# Editing an antibody Fv against RibT

Target, the protein RibT: MLIRYKKSYEKIAMGLLSFVPSEKEIKVLLQTIRKYEEDEKWQLFLWKNGDDIIGVVGIHFKNDHEAEIEHISVNPSYRAQGVGRAIILALGTALGEDVRVVPSAAIKSYFENCFREEEKETKD

Starting Fv: VH: QVQLKQSGAELVRPGASVKLSCKASGYTFTSFDMNWLKKRPGQGLEWIARIDLGTGKLYYNENFKDKATLTAEKSSSNVYMQLSSLTSEDSAVYFCARYPIVPLLFYNDDYHVWGTGTTVTVSS VL: DIVMTQSQKFMSTSGGDRVSITCKTSQNVFFNLAWFQQKPGQSPKLLIYSEDDRATGVSDRFTGSGSGTEFIFTISYAQSEDLADYFCHQSLSTPLTFGAGTKLELK

This is the structural model for those sequences.
Amino acid sequence: MLIRYKKSYEKIAMGLLSFVPSEKEIKVLLQTIRKYEEDEKWQLFLWKNGDDIIGVVGIHFKNDHEAEIEHISVNPSYRAQGVGRAIILALGTALGEDVRVVPSAAIKSYFENCFREEEKETKD
Amino acid sequence: QVQLKQSGAELVRPGASVKLSCKASGYTFTSFDMNWLKKRPGQGLEWIARIDLGTGKLYYNENFKDKATLTAEKSSSNVYMQLSSLTSEDSAVYFCARYPIVPLLFYNDDYHVWGTGTTVTVSS
Amino acid sequence: DIVMTQSQKFMSTSGGDRVSITCKTSQNVFFNLAWFQQKPGQSPKLLIYSEDDRATGVSDRFTGSGSGTEFIFTISYAQSEDLADYFCHQSLSTPLTFGAGTKLELK
Repeated sequence: MLIRYKKSYEKIAMGLLSFVPSEKEIKVLLQTIRKYEEDEKWQLFLWKNGDDIIGVVGIHFKNDHEAEIEHISVNPSYRAQGVGRAIILALGTALGEDVRVVPSAAIKSYFENCFREEEKETKD
Repeated sequence: QVQLKQSGAELVRPGASVKLSCKASGYTFTSFDMNWLKKRPGQGLEWIARIDLGTGKLYYNENFKDKATLTAEKSSSNVYMQLSSLTSEDSAVYFCARYPIVPLLFYNDDYHVWGTGTTVTVSS
Repeated sequence: DIVMTQSQKFMSTSGGDRVSITCKTSQNVFFNLAWFQQKPGQSPKLLIYSEDDRATGVSDRFTGSGSGTEFIFTISYAQSEDLADYFCHQSLSTPLTFGAGTKLELK
């Protein structure tokens, strides 16, 4: 279930973002979360599974019709279960039919792998 | 300053047509969609149609597709709505409104601008 | 079409009390839910967007809550300037739709 980031989720959101290679340093991670908090063109969402928050996706609105995925991460314990694909599909639904969701360059490989139909291989 | 100036009140006969105008100023006209809405006393707002001023794409409420026709004149920053085959049910206040498709971009009032309304009275 | 239902057509206040208005949607609108205020002879005014964010310059007496298909708009201490029509709006899909409105009146 996709939910909006709120300040009350800061700790878990930072934990999930820290799995993204570019966000491993605490100073970088803090800058990233502040950007999502302070710039309304940068929006962060969380993926809730029951009572657990197991995923995070961040987007940058390039304009009123295009949202670019800048960050995506799934809790390692839930990987290879199609969670990344579910997050991307839910994001597209929640933003509405008039908004295109596209990967950033850094996310492109991850994005394409989420939609491969080869065996049960899904990369989070 | 961002403004939407609407044409003056209209008193018209049943069966006639009327063309309402909405002049935008204070921003780049083609950067935002323009909406038209209807308000009758004691009833909720009804969304009539939207025009994407960058592409010219039109979106109509099915209930108004045979009633309303949207056009735009980019050189004068005007959007028009023609109402045809008027009946007493068309007596209302009509608003033009500029607002983003994605509500997450409502970070200030500059994105959410309404015209002052045009009263149309259909009298027999 | 996404149907927006405000079951209360009228609400009364004695002033200074807490007022809550419910909006139910016929399907999940996620966070694409806004609340507007409209006074007679005026254009609608955005109060709450993205389910619970206040528009610029809107008093913190106004709050939004809820998610999915059920949303609540609350005035913590109703004042005379709050006497108006209030309605919810979904922006997820066309046709864009509105609640029928709830009129806040003096008791």

The site combined hydrophobic RibT residues (Phe45, Phe61, Ala94, Leu95) with basic Arg4 and Lys6 and acidic Glu40, Asp64, Glu97 and Asp98. HC and LC mark the antibody's heavy and light chains, unmarked residues are RibT's, and numbering is sequential along each chain. Nothing here was measured: structures and outcomes alike were computed.

## Round 1

HC p.Asp52Asn neutralized a CDR-H2 aspartate that grazed His65. Predicted affinity was maintained, and the start remained the working design. The asparagine still only brushed His65, although HC Tyr59 gained a hydrogen bond to Asp98.

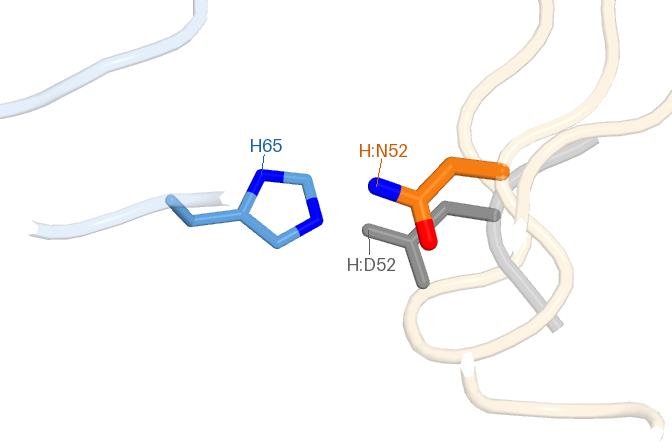
HC p.Asp52Asn near His65, with the old side chain gray, the new orange and the target blue. Here and below, any dashes link polar atoms that lie close in one sampled model; the description keeps to bonds found in a majority of the models.

## Round 2

HC p.Arg50Tyr + HC p.Val102Trp replaced an arginine salt-bridged to Asp98 and a CDR-H3 valine against Phe61 and Val99. The variant was predicted to be far less able to bind. No reliable pose emerged, so lost charge pairing and excess bulk were only guesses.

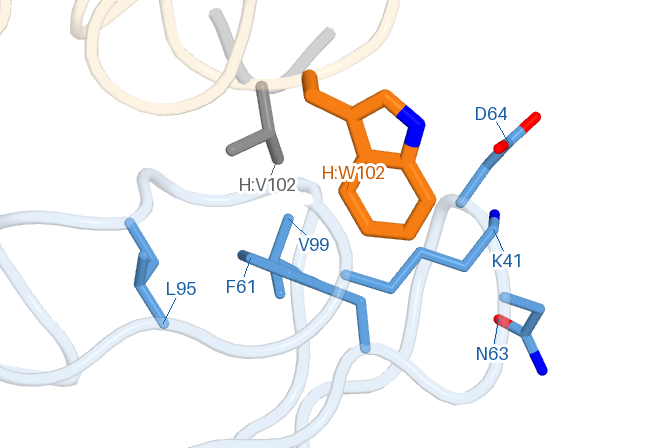
HC p.Val102Trp with Phe61, Asp64 and Val99.

## Round 3

HC p.Leu104Gly + LC p.Leu92Val shortened two leucines, the first against Arg4, Gln43 and Phe45, the second against Ala94. Computed binding showed a loss. Valine still reached Ala94, but glycine made no lasting contact, suggesting that the missing CDR-H3 side chain mattered.

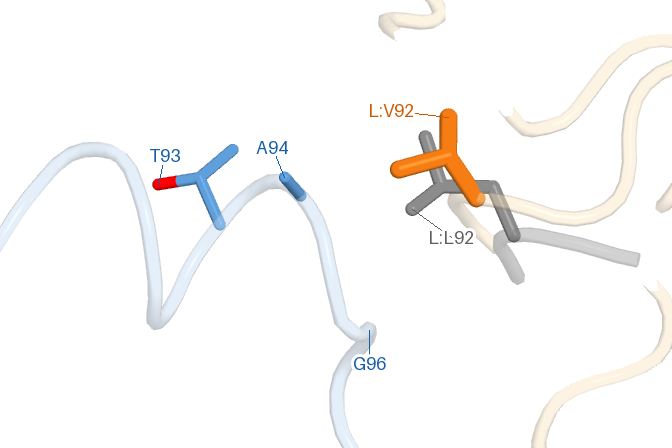
LC p.Leu92Val with Thr93, Ala94 and Gly96.

## Round 4

HC p.Asp33Glu + LC p.Phe30Ser changed a CDR-H1 aspartate skimming His65 and a CDR-L1 ring covering Thr93 and Ala94. The modelled hold loosened. Serine kept only Ala94, while glutamate put its negative charge near Asp98; either could have hurt.

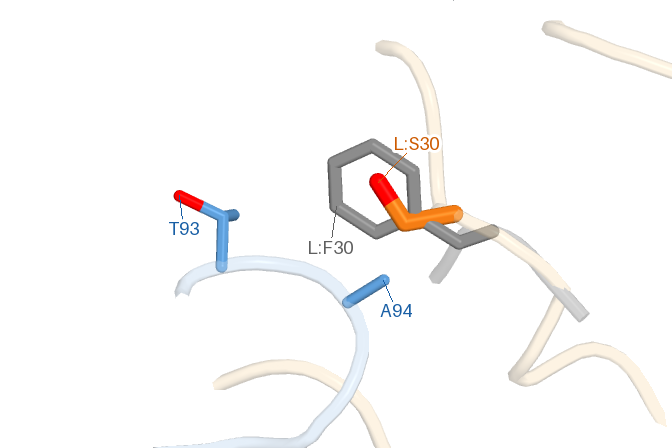
LC p.Phe30Ser with Thr93 and Ala94.

## Round 5

HC p.Val102Phe + HC p.Leu104Ser altered the valine on Phe61 and Val99 and the leucine on Arg4, Gln43 and Phe45. Predicted affinity decreased. The pose was too uncertain for contacts to explain why.

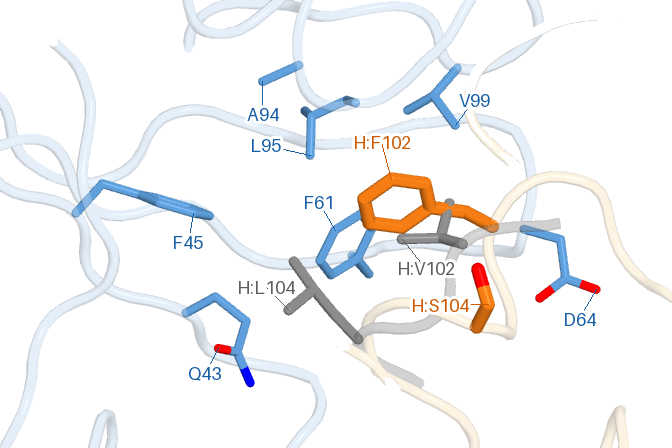
HC p.Val102Phe + HC p.Leu104Ser with Gln43, Phe45, Phe61 and Val99.

## Round 6

HC p.Asp52Asn + HC p.Phe106Asn changed residues that brushed His65 and Glu40, respectively. This was predicted to leave the Fv better able to bind, and both edits were kept.

The pose shifted: HC Arg50 paired with Glu97, HC Val102 reached Asp64, and HC Asp33 came near Asp98. Neither asparagine made substantial contact. Since HC p.Asp52Asn alone had been neutral, the benefit probably involved replacing a little-used hydrophobic ring with a polar group.

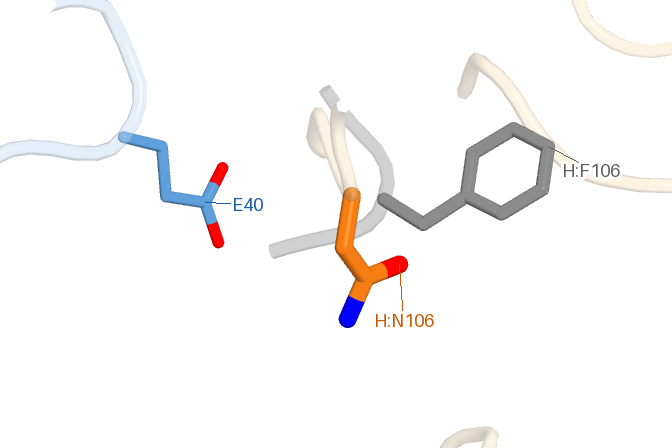
HC p.Phe106Asn with Glu40.

## Round 7

HC p.Asn106Leu + LC p.Asn32Tyr replaced one asparagine grazing Glu40 and another hydrogen-bonded to the Ala94 backbone. Computed binding fell far below the working design's. The new leucine had no steady partner, and tyrosine kept the bond and added packing, but HC Leu104 lost Arg4 and Gln43. Either edit might have displaced CDR-H3.

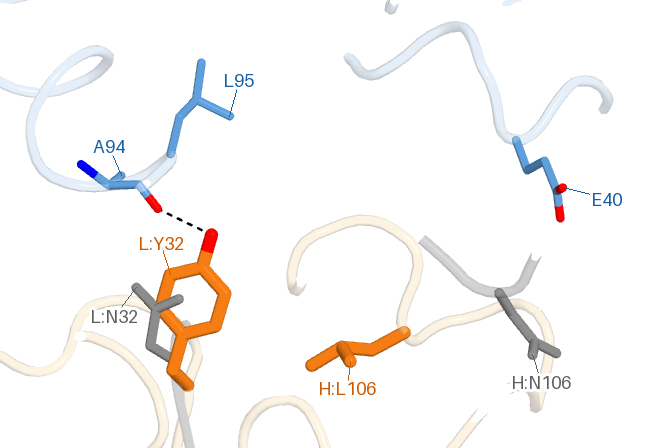
HC p.Asn106Leu + LC p.Asn32Tyr with Glu40, Ala94 and Leu95.

## Round 8

HC p.Arg50Glu + HC p.Val102Tyr reversed the charge paired with Glu97 and Asp98 and enlarged the residue on Phe61 and Asp64. The predicted hold loosened sharply. Tyrosine added Lys41 in a shifted pose, but both salt bridges vanished and HC Leu104 left Arg4 and Gln43. Glutamate probably suited this acidic patch poorly.

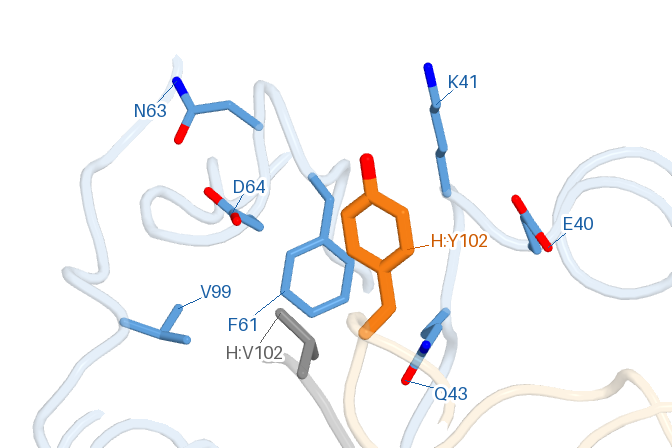
HC p.Val102Tyr with Lys41, Phe61 and Asp64.

## Round 9

LC p.Asn28Pro changed a CDR-L1 residue that scarcely met Met1. Predicted affinity dropped. Proline made no stable contact, LC Phe31 gained Leu2 and Ile3, and HC Leu104 lost Gln43 and Phe61. A stiffer backbone may have reseated the Fv.

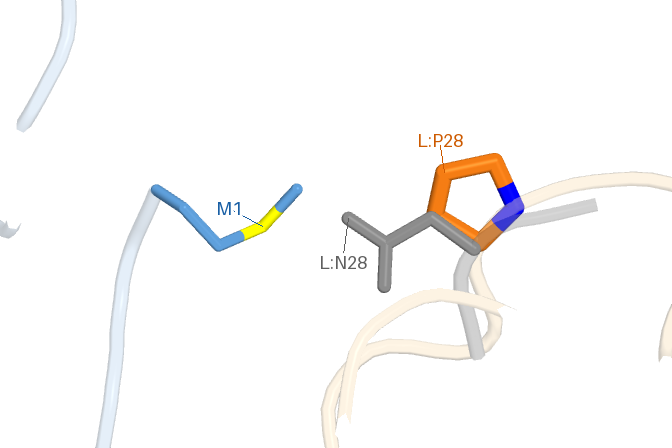
LC p.Asn28Pro with Met1.

## Round 10

HC p.Tyr107Arg + HC p.Asn108Asp replaced a CDR-H3 tyrosine resting on Lys41 and a neighbour without steady contact. The Fv was predicted to bind better, and both edits were carried forward. Arginine packed against Glu40 and formed a salt bridge with it, while aspartate stayed unengaged. Charge pairing was the likely reason, though the edits were never separated.

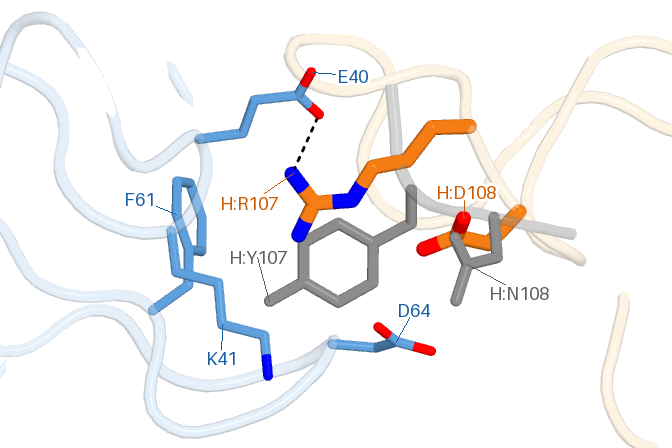
HC p.Tyr107Arg + HC p.Asn108Asp with Glu40, Lys41, Phe61 and Asp64.

## Round 11

LC p.Phe30His + LC p.Phe31Asp exchanged two rings, one on Leu2, Thr93 and Ala94, the other on Arg4, Phe45, Ala94 and Leu95. The result was a large loss in computed binding. No dependable pose was found, but polar residues would plausibly fit this largely hydrophobic surface badly.

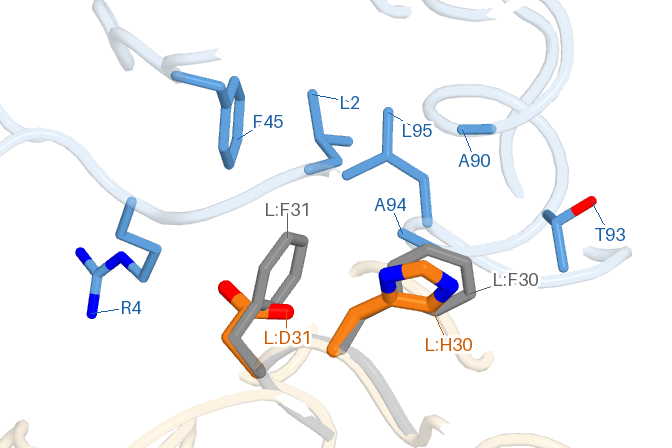
LC p.Phe30His + LC p.Phe31Asp laid onto the earlier pose, with Leu2, Arg4, Phe45 and Ala94.

## Round 12

HC p.Leu104Ile + LC p.Phe30Thr replaced the leucine then on Arg4, Gln43 and Phe61 and the ring on Leu2, Thr93 and Ala94. The modelled hold weakened greatly. In a shifted pose, isoleucine met Phe45, Phe61 and Leu95, but threonine only skimmed Leu2 and Ala94, and LC Ser50 lost its bond to Arg4. Lost aromatic packing likely contributed.

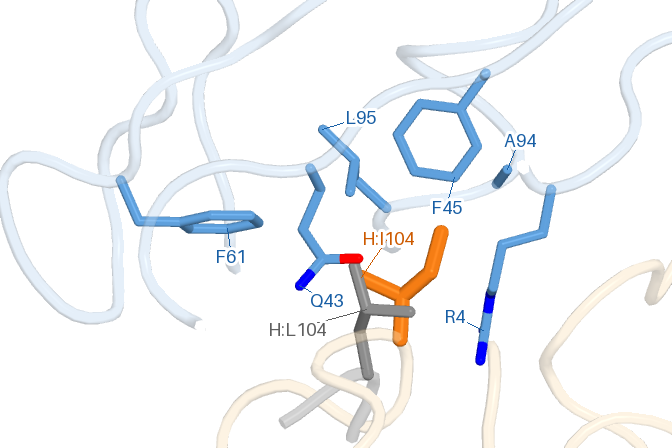
HC p.Leu104Ile with Arg4, Phe45, Phe61 and Leu95.

## Round 13

HC p.Asp33Thr removed the negative charge lying near Asp98. Predicted affinity increased, and the edit joined the working design.

Threonine only grazed Asp98, but HC Tyr59 hydrogen-bonded to that aspartate, HC Pro103 reached Leu95 and HC Leu104 picked up Phe45, although HC Arg107 lost Glu40. Relief of repulsion was the likely explanation, consistent with the still-acidic glutamate in round 4.

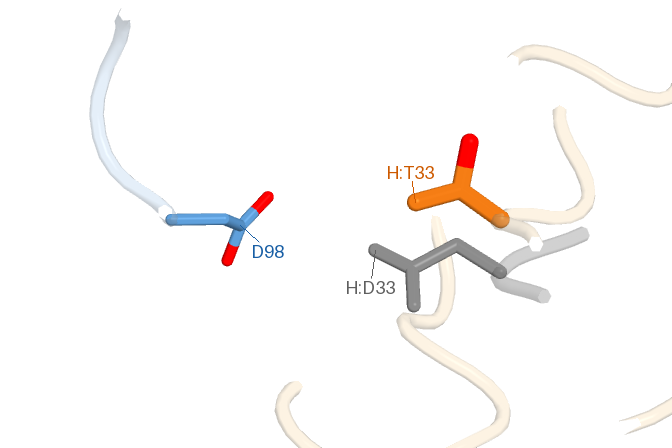
HC p.Asp33Thr with Asp98, the old binder laid onto the new pose.

## Round 14

LC p.Ser50Leu enlarged a CDR-L2 serine that made a backbone hydrogen bond to Arg4. The variant was predicted to be less able to bind. Leucine kept the bond and leaned on Arg4, while HC Leu104 traded packing on Arg4 and Gln43 for Phe61 and Leu95. The two leucines may have competed for space.

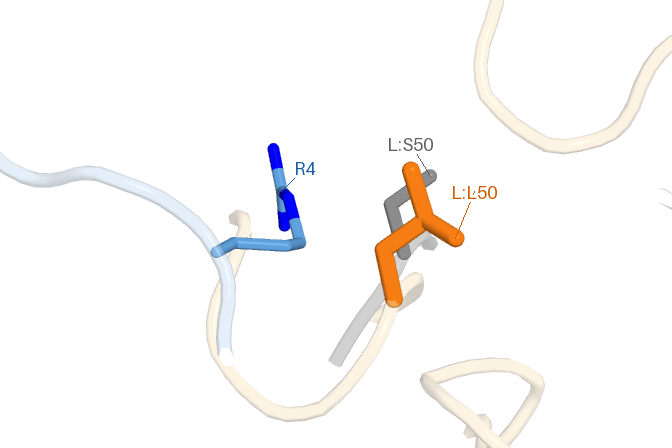
LC p.Ser50Leu with Arg4.

## Round 15

HC p.Arg50Leu + HC p.Tyr59Phe changed an arginine by then only brushing Asp98 and a tyrosine that lay against Glu97 and hydrogen-bonded to Asp98. Computed binding showed a large loss against the working design. Neither replacement held a contact, suggesting that this acidic loop needed polar partners.

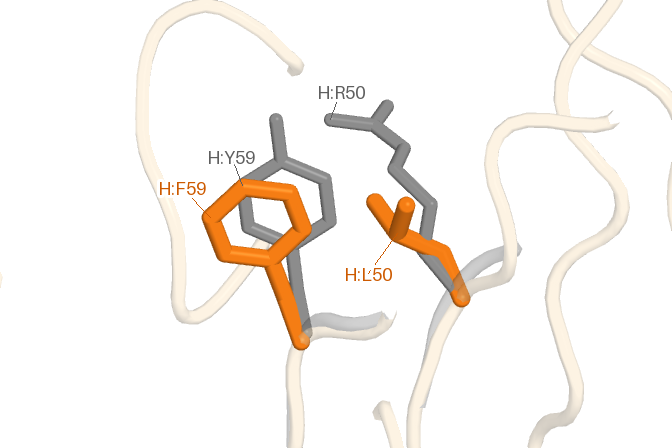
HC p.Arg50Leu + HC p.Tyr59Phe, the old binder laid onto the new pose, with no target residue close enough to draw.

## The final design and what RibT wants

The best design came from round 13 and was predicted to bind far better than the start. It carried HC p.Asp33Thr + HC p.Asp52Asn + HC p.Phe106Asn + HC p.Tyr107Arg + HC p.Asn108Asp.

Final Fv: VH: QVQLKQSGAELVRPGASVKLSCKASGYTFTSFTMNWLKKRPGQGLEWIARINLGTGKLYYNENFKDKATLTAEKSSSNVYMQLSSLTSEDSAVYFCARYPIVPLLNRDDDYHVWGTGTTVTVSS VL: DIVMTQSQKFMSTSGGDRVSITCKTSQNVFFNLAWFQQKPGQSPKLLIYSEDDRATGVSDRFTGSGSGTEFIFTISYAQSEDLADYFCHQSLSTPLTFGAGTKLELK

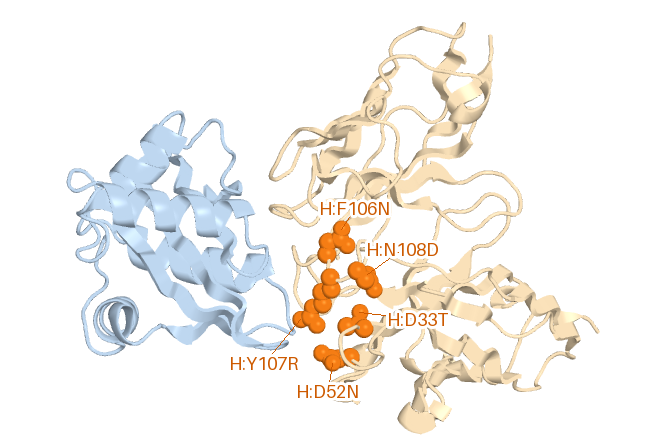
The final complex, with RibT pale blue, the Fv pale orange and the changed side chains as orange spheres.

The predictions favored a hydrophobic centre: aromatic LC Phe30 and LC Phe31 around Ala94, compact HC Val102 on Phe61, and HC Leu104 against Arg4, Gln43 and Phe45.

Around it, they favored complementary polar groups. In the final model, LC Asp52 and LC Asp53 paired with Lys6 and Arg4, HC Arg107 paired with Asp64, and HC Asn52 and HC Tyr59 hydrogen-bonded to Asp98. The preferred design also had neutral HC Thr33, polar HC Asn106 and basic HC Arg50.

Single edits argued against an acid at HC position 33, proline at LC position 28 and leucine at LC position 50. Paired edits argued, less directly, against aromatics at HC position 102 or LC position 32, shrinking HC Leu104, and making the CDR-L1 rings polar.